Side-chain substitutions in a minibinder against LivF

The target is LivF, the high-affinity branched-chain amino acid transport ATP-binding protein from Clostridia.

Target sequence: MLKIDNLTFSYGKIQALKGVSFEVKQGEILSIVGANGAGKSTLLKCIAGLLKPQGGQISYNSEPLPRSASAVVAKGIALVPEGRWIFPNLTVEENLLMGGYLVKNRKEGLEKAYSMFGRLKERHTQRAGTMSGGEQQMLAIARGLMSNPKVLVLDEPSLGLAPLIVNEVIEYIDEINKQGVTILLVEQNARKALKIAHHACVMEQGKIVRYGTGDEIARDESVVAAYLGRKK

Starting minibinder sequence: MIFFLKMILPVLREFAKRPLTPEEDKLVDKILDRVEELLKGTPLEKEVAQFKADFKEARKKGDSARQKEILAKMEESFSKYGESQ

Co-folded model of the target and the binder:
């Protein structure tokens, strides 16, 4: 479904992506784990059409992926960016409608979003800025779903959230995938991301250094030591 | 911030293709207010205020070509600002 082939990108003299290759299969959750600075967000921004790769190819269903954000969304790829970036002066419903700007039947999308995210339905006329960080993250995810994506790309959606809320976010991502949406998930919280992943990549210093099933990666001794912490 | 601002432009471009409902027009106003707020105190502050005013006038007249032109200028300004960061 989504294929990245030898992707490179530099911020001036700092090479953030040093030849990244991997594939996301239709219907799977692929998790990318790694330290801050490994290139995860740069990779997602290249896929979303927000950064232009300096080398390599991104393919979607065996065709080159468009190089603009709107064209990528039109292909069915939605990005949920790090930091939520909701519109605090808009209501919950207005934020959701922003995500559906290319869709003809926005009311159907709202009904699906409210069915999945009952807290958003309860607060649909409330200004988004008055909501908790966890609620704002749910809104950002629901807004991404308003474009009816075939692939949902999430950039550290649990960052800065309390452990109970992290669990809720991970559960929503799993449920979205079970409804047929392909997921590319970047998380610093590797343990929970690997738990729901069908496959996972470990990314270090601009490269993919490990690939396997979520379970295989979660049991890898170097991954456990570096990203998961020790077990008793 | 710059990537969030760039994500707004496709939304505004889609709305520029047709007349807006009163609800959509209000939404566009709120979006532009947020953009102006985010760029307050930056070198772009006055330029964004001018973009907002010009875009509102073009929307009122139904001038889709002018709206598209203004959005292209906004995108250029956002890109240049992002490079200077």
């Amino acid at each position: 479904m989504l294929k990245i082939d030898n992707l490179t990108f530099s911020y001036g003299k700092i090479q953030a992506l040093k030849g990244v290759s991997f594939e996301v299969k239709q219907g799977e959750i692929l998790s990318i784990v790694g330290a801050n600075g490994a290139g995860k967000s740069t990779l997602l921004k290249c896929i979303a059409g927000l950064l232009k790769p300096q080398g390599g190819q991104i393919s979607y269903n065996s065709e080159p992926l468009p190089r603009s954000a709107s064209a990528v969304v039109a292909k069915g790829i939605a990005l949920v960016p790090e930091g939520r970036w909701i519109f605090p002066n808009l209501t919950v419903e207005e934020n959701l409608l922003m995500g559906g700007y290319l869709v003809k039947n926005r009311k159907e999308g709202l009904e699906k979003a409210y069915s999945m995210f009952g807290r958003l339905k309860e607060r649909h006329t409330q200004r988004a800025g008055t909501m908790s960080g966890g609620e704002q993250q749910m809104l950002a995810i629901a807004r991404g779903l308003m474009s009816n994506p075939k692939v949902l790309v999430l950039d550290e959606p649990s960052l800065g959230l309390a452990p109970l809320i992290v669990n809720e976010v991970i559960e929503y991502i799993d449920e979205i995938n079970k409804q047929g949406v392909t997921i590319l998930l970047v998380e610093q919280n590797a343990r929970k991301a690997l738990k729901i992943a069908h496959h996972a990549c470990v990314m270090e210093q601009g490269k993919i250094v490990r690939y396997g099933t979520g379970d295989e990666i979660a049991r890898d001794e170097s991954v456990v030591a570096a990203y998961l912490g020790r077990k008793k | 911030m710059i990537f969030f601002l760039k994500m707004i432009l496709p939304v505004l471009r889609e709305f520029a293709k047709r007349p807006l409902t009163p609800e959509e027009d209000k939404l566009v106003d709120k979006i532009l207010d947020r953009v102006e707020e985010l760029l307050k105190g930056t070198p772009l502050e006055k330029e964004v205020a001018q973009f907002k005013a010009d875009f509102k006038e073009a929307r009122k007249k139904g001038d889709s070509a002018r709206q598209k032109e203004i959005l292209a200028k906004m995108e250029e300004s956002f890109s240049k600002y992002g490079e200077s960061q």

All structures and binding changes described here are computational predictions rather than experimental observations.

The first variant combines M1K and E14Y. In the starting binder, Met1 rests on the target's Trp85, and Glu14 on its Tyr101 and Leu102. The result is a predicted loss of affinity. Both new side chains keep the same partners, while binder Lys30 loses a backbone hydrogen bond to target Asn89. These contacts do not reveal which mutation is responsible.

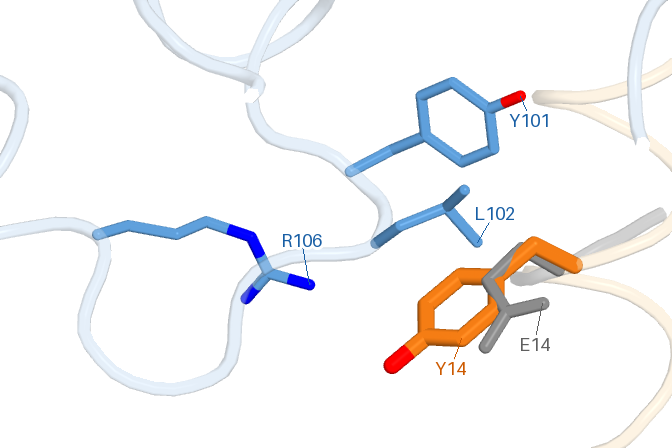
E14Y beside target Tyr101, Leu102 and Arg106, with the old side chain in gray, the new one in orange and target residues in blue. In every panel, a dashed line is a polar contact in that particular model; the text follows the consensus of the predictions, so the two can differ.

M7G and I31L alter the binder's first and second helices, where Met7 meets target Leu50 and Pro81, and Ile31 meets target Phe87 and Met98. The pair is expected to reduce affinity. No reliable bound structure emerges, though glycine could plausibly both remove hydrophobic contact and loosen the helix.

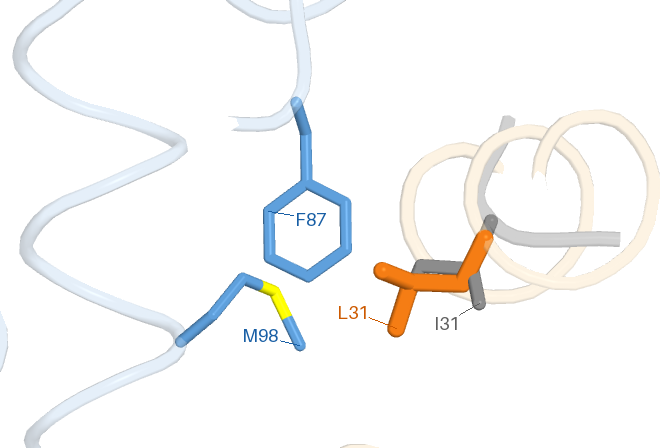
I31L shown with target Phe87 and Met98.

E14Q changes the glutamate lying against target Tyr101 and Leu102, and the accompanying L38K replaces a leucine that grazes target Trp85. Predicted binding weakens, and the binder cannot be placed with confidence. A charge near the tryptophan may be unfavorable, but the two effects are not separated.

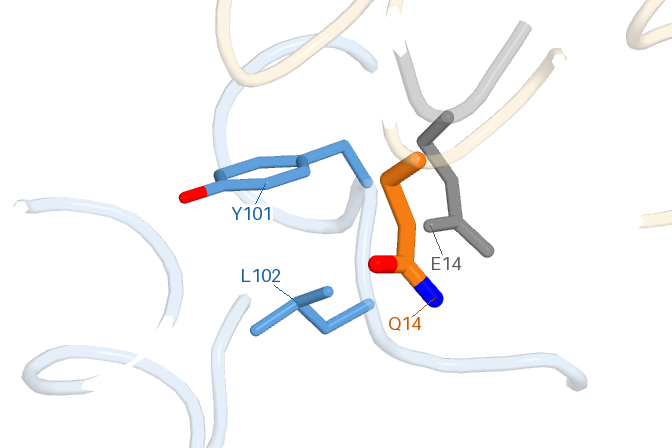
E14Q shown with target Tyr101 and Leu102.

E14D shortens that same glutamate, while R34T replaces an arginine lying across target Phe87 and Pro88. Predicted affinity is essentially unchanged, and the starting design remains the parent. Asp14 retains only Tyr101, and Thr34 keeps Phe87 while trading Pro88 for a hydrogen bond to target Asn89. The new bond may offset the lost packing.

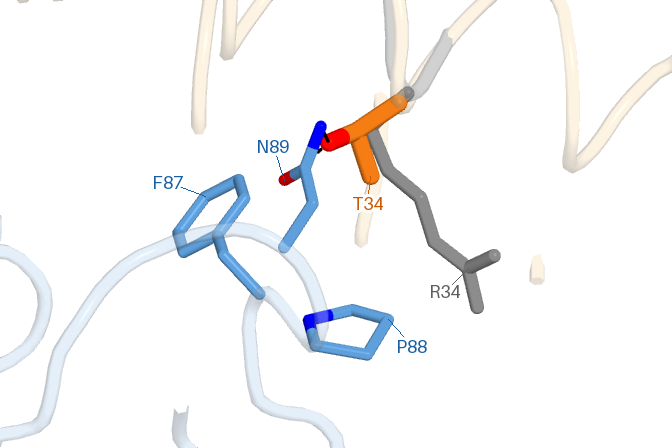
R34T beside target Phe87, Pro88 and Asn89.

P10M replaces a proline in the first helix that touches target Ser70 and Tyr101. The mutation is expected to enhance affinity, and this variant becomes the parent. Met10 keeps both partners and also reaches target Ala69 and Val73, while binder Phe3 moves onto target Leu79 and Pro81. The longer nonpolar side chain probably fills this surface better, and removing proline may also steady the helix.

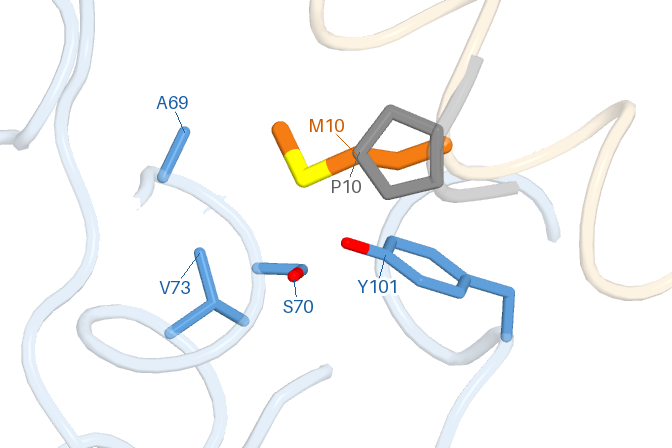
P10M among target Ala69, Ser70, Val73 and Tyr101.

F4G removes a ring that sits against target Trp85, Ile86 and Phe87. A predicted loss follows. Gly4 only brushes Trp85 and Phe87, and binder Ile31, Arg34 and Leu38 also lose contacts with this loop. The phenylalanine thus appears both to cover the target's aromatic residues and to help seat the second helix.

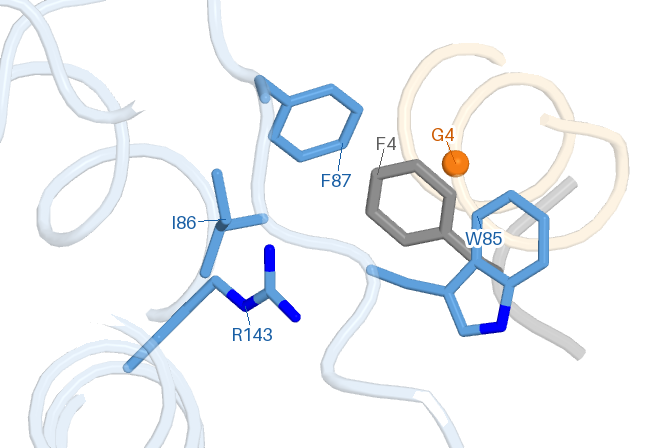
F4G beside target Trp85, Ile86, Phe87 and Arg143.

I8Q and K30H replace residues that contact target Phe87 and Leu90, respectively. Little change in affinity is predicted, so neither is kept. The binder shifts, leaving Gln8 at the margin of Phe87 and His30 against Leu90 and target Met98. Packing gained at one site may balance that lost at the other.

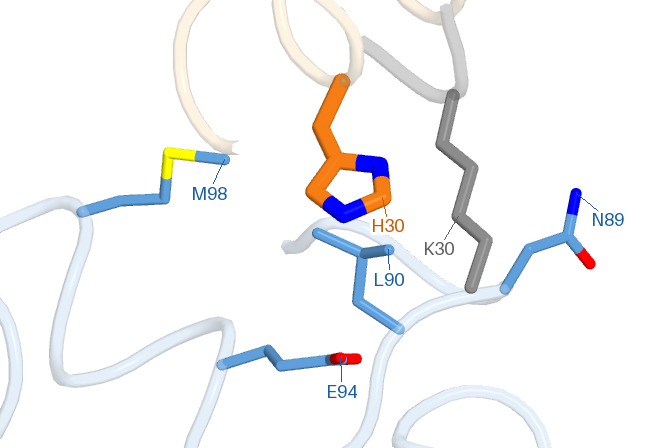
K30H near target Asn89, Leu90, Glu94 and Met98.

The next variant carries F3L, M10V and L38M. In the parent, Phe3 contacts target Ala48, Leu50, Leu79 and Pro81, Met10 spans target Ala69, Ser70, Val73 and Tyr101, and Leu38 rests on target Trp85. Together the mutations are expected to reduce affinity. Leu3 and Met38 keep their partners, whereas Val10 gives up Ala69 and Tyr101 and picks up target Leu102. Valine's shorter reach is one possible cause, although it is not tested alone.

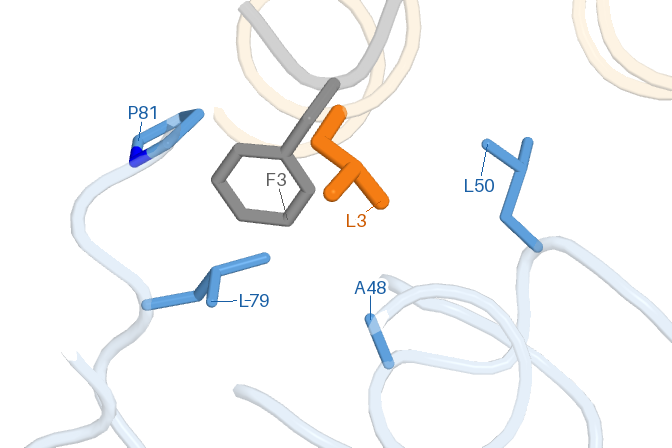
F3L among target Ala48, Leu50, Leu79 and Pro81.

L38D exchanges the leucine on target Trp85 for aspartate. The predicted loss is large. Asp38 still touches the tryptophan, which suggests that the difficulty is chemical: a carboxylate pressed against a largely nonpolar ring sheds water with little compensation.

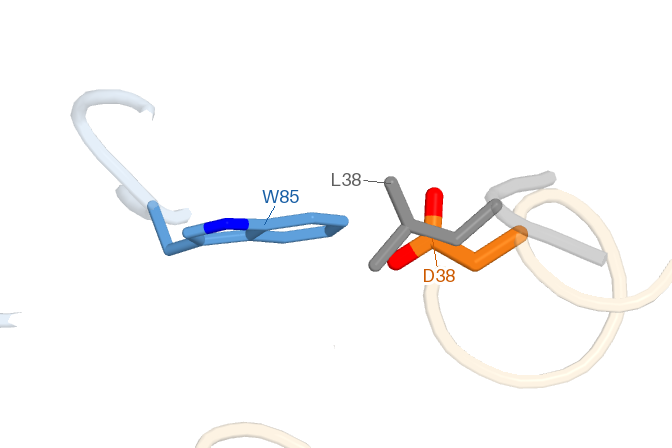
L38D beside target Trp85.

L38H puts histidine in place of the same Trp85-facing leucine. This too is expected to reduce affinity sharply. His38 makes no lasting contact with the target, the binder shifts, and its Ile31 and Arg34 lose touch with target Phe87. An aliphatic side chain here seems to hold the second helix against the loop in a way that a polar ring does not.

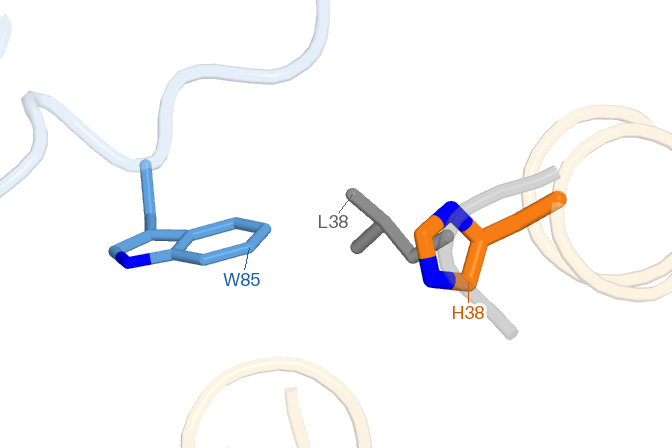
L38H shown with target Trp85.

F3Y, R34F and F51W are introduced together. Phe3 occupies the patch around target Leu50 and Leu79, Arg34 lies on target Phe87 and Pro88 and hydrogen-bonds to the backbone of target Ile86, and Phe51, in the third helix, has no regular target partner. The combination brings a predicted gain and becomes the parent. Tyr3 adds contact with target Val73 and a hydrogen bond to the Leu79 backbone. Phe34 keeps the arginine's packing without its hydrogen bond, and Trp51 stays off the interface. A hydroxyl that anchors an already well-packed ring is an attractive explanation, but this variant cannot assign the credit.

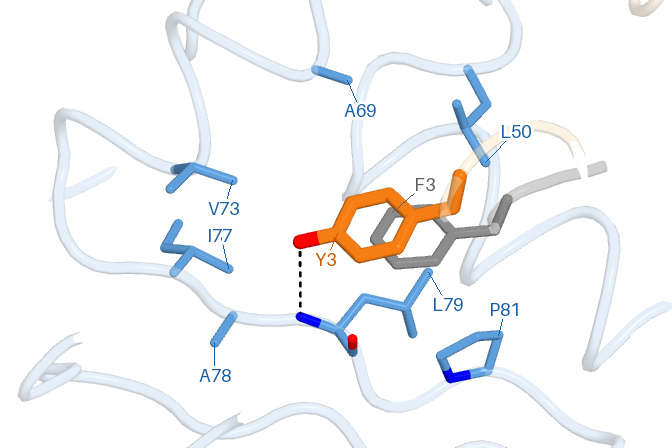
F3Y among target Leu50, Val73, Leu79, Pro81 and their neighbors.

Y3F removes the hydroxyl from the residue bonded to target Leu79, and I31K replaces an isoleucine lying against target Phe87 and Met98. The outcome is a large predicted loss, with no dependable model of the complex. Since earlier parents accommodate Phe3, placing lysine's charge in a hydrophobic contact is a likely contributor, perhaps compounded by the missing hydrogen bond.

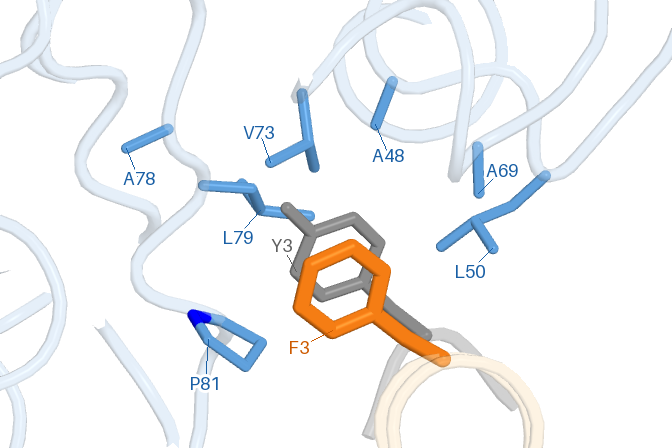
Y3F shown with target Ala48, Leu50, Val73, Leu79 and Pro81.

F34R restores arginine where phenylalanine covers target Phe87 and Pro88. Predicted affinity holds about level, and the parent keeps Phe34. Arg34 contacts both residues and regains the bond to the target's Ile86 backbone, while binder Lys30 loses its bond to target Asn89. The earlier three-mutation gain therefore probably owes more to F3Y or F51W than to R34F.

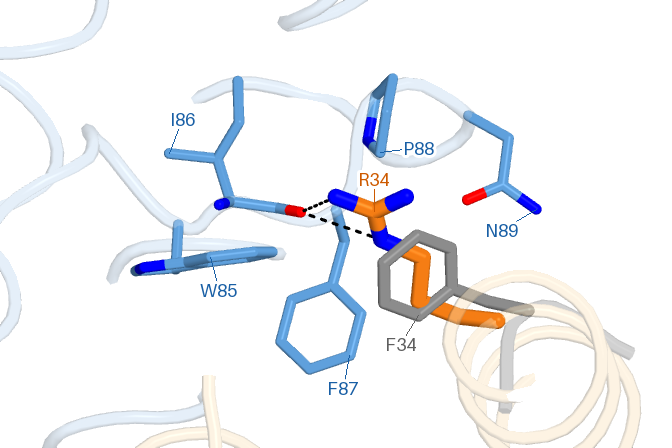
F34R along the target loop from Trp85 to Asn89.

In the variant with I2F, K6L and F34A, the residues replaced are Ile2, which skims target Leu50, Lys6, which rests on it, and Phe34, which covers target Phe87 and Pro88. Affinity is expected to fall. Phe2 finds no stable partner, Leu6 scarcely reaches Leu50, and Ala34 retains only Phe87. Binder Tyr3 also loses its hydrogen bond, so the cost may reflect thinner contact along both helices.

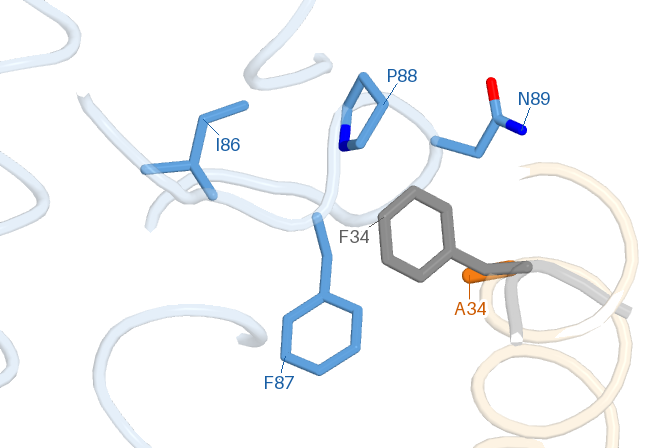
F34A beside target Ile86, Phe87, Pro88 and Asn89.

R59L and G82D change residues in the third and fourth helices, neither of which consistently touches the target. The pair is expected to enhance affinity and is carried forward. Leu59 remains out of contact, but Asp82 forms a salt bridge with target Lys45. This added charge pair is the likelier cause, although an effect of Leu59 on the binder's own fold cannot be excluded.

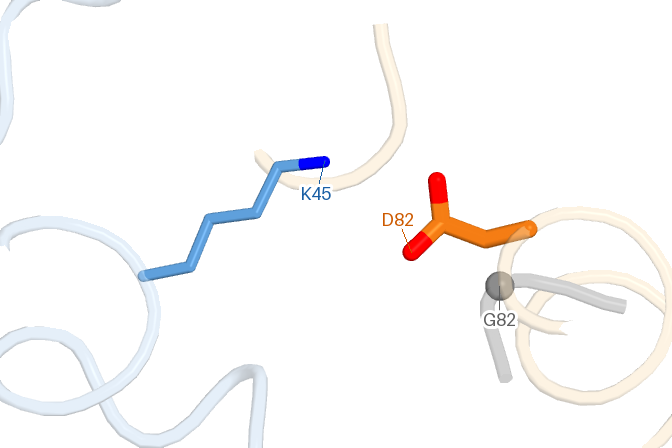
G82D beside target Lys45.

F34R is then applied to this new parent, again replacing the ring on target Phe87 and Pro88. No appreciable change is predicted, and Phe34 stays. As before, arginine preserves the packing and bonds to the target's Ile86 backbone while the bond from binder Lys30 to target Asn89 disappears, apparently an even exchange.

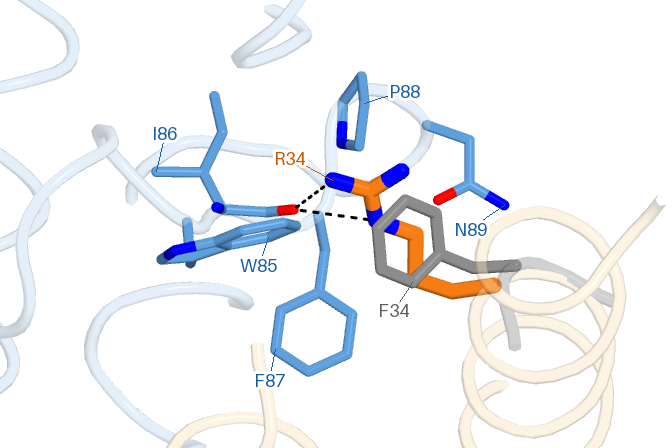
F34R shown with target Trp85, Ile86, Phe87, Pro88 and Asn89.

M10L and V11Y alter neighboring residues that both touch target Tyr101, with Met10 also reaching target Ser70 and Val73. This variant gives a predicted loss. Leu10 keeps only Ser70, and Tyr11 lies against target Phe87 and Met98 instead of Tyr101. Although binder Phe15 and Ile31 gain contacts, branched leucine may lack methionine's reach, or the bulky tyrosine may disturb the fit.

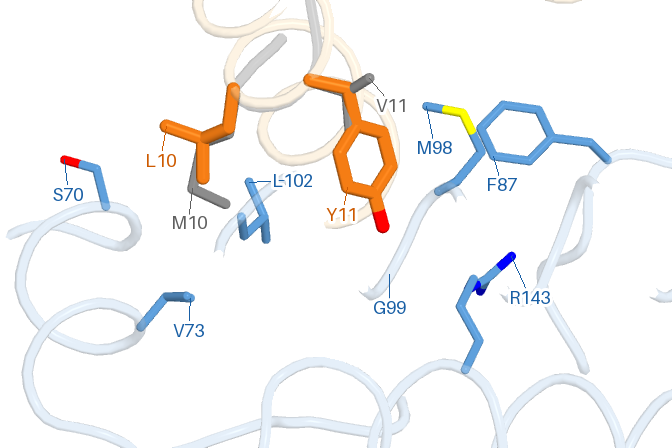
M10L and V11Y near target Ser70, Val73, Phe87, Met98 and Leu102.

The best design overall carries F3Y, P10M, R34F, F51W, R59L and G82D. Its interface is modelled with confidence, and it is predicted to bind far better than the starting design.

Final sequence: MIYFLKMILMVLREFAKRPLTPEEDKLVDKILDFVEELLKGTPLEKEVAQWKADFKEALKKGDSARQKEILAKMEESFSKYDESQ

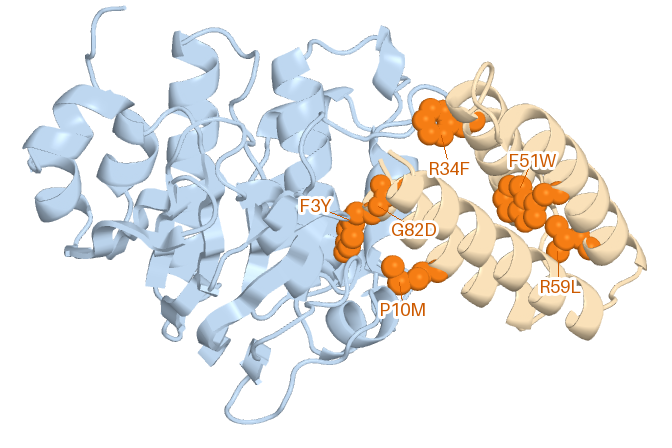
The final complex, with the target in pale blue, the binder in pale orange and side chains that differ from the start as orange spheres.

Taken together, the predictions favor a mainly hydrophobic face built from the binder's first two helices. The target's Trp85 to Pro88 loop is best covered by a large nonpolar ring at binder position 4 and leucine at 38, both supported by single mutations, and probably by isoleucine at 31. Position 34 accepts phenylalanine or arginine about equally. At position 10, long, flexible methionine is favored for bridging target Ser70, Val73 and Tyr101.

Two polar features are also favored, though neither is isolated from its companion mutations: tyrosine at binder position 3, bonding to the target's Leu79 backbone, and aspartate at 82, pairing with the target's Lys45. The predictions most clearly disfavor aspartate or histidine at 38 and glycine at 4. More tentatively, they argue against a charge at 31, glycine at 7 and shorter, branched side chains at 10.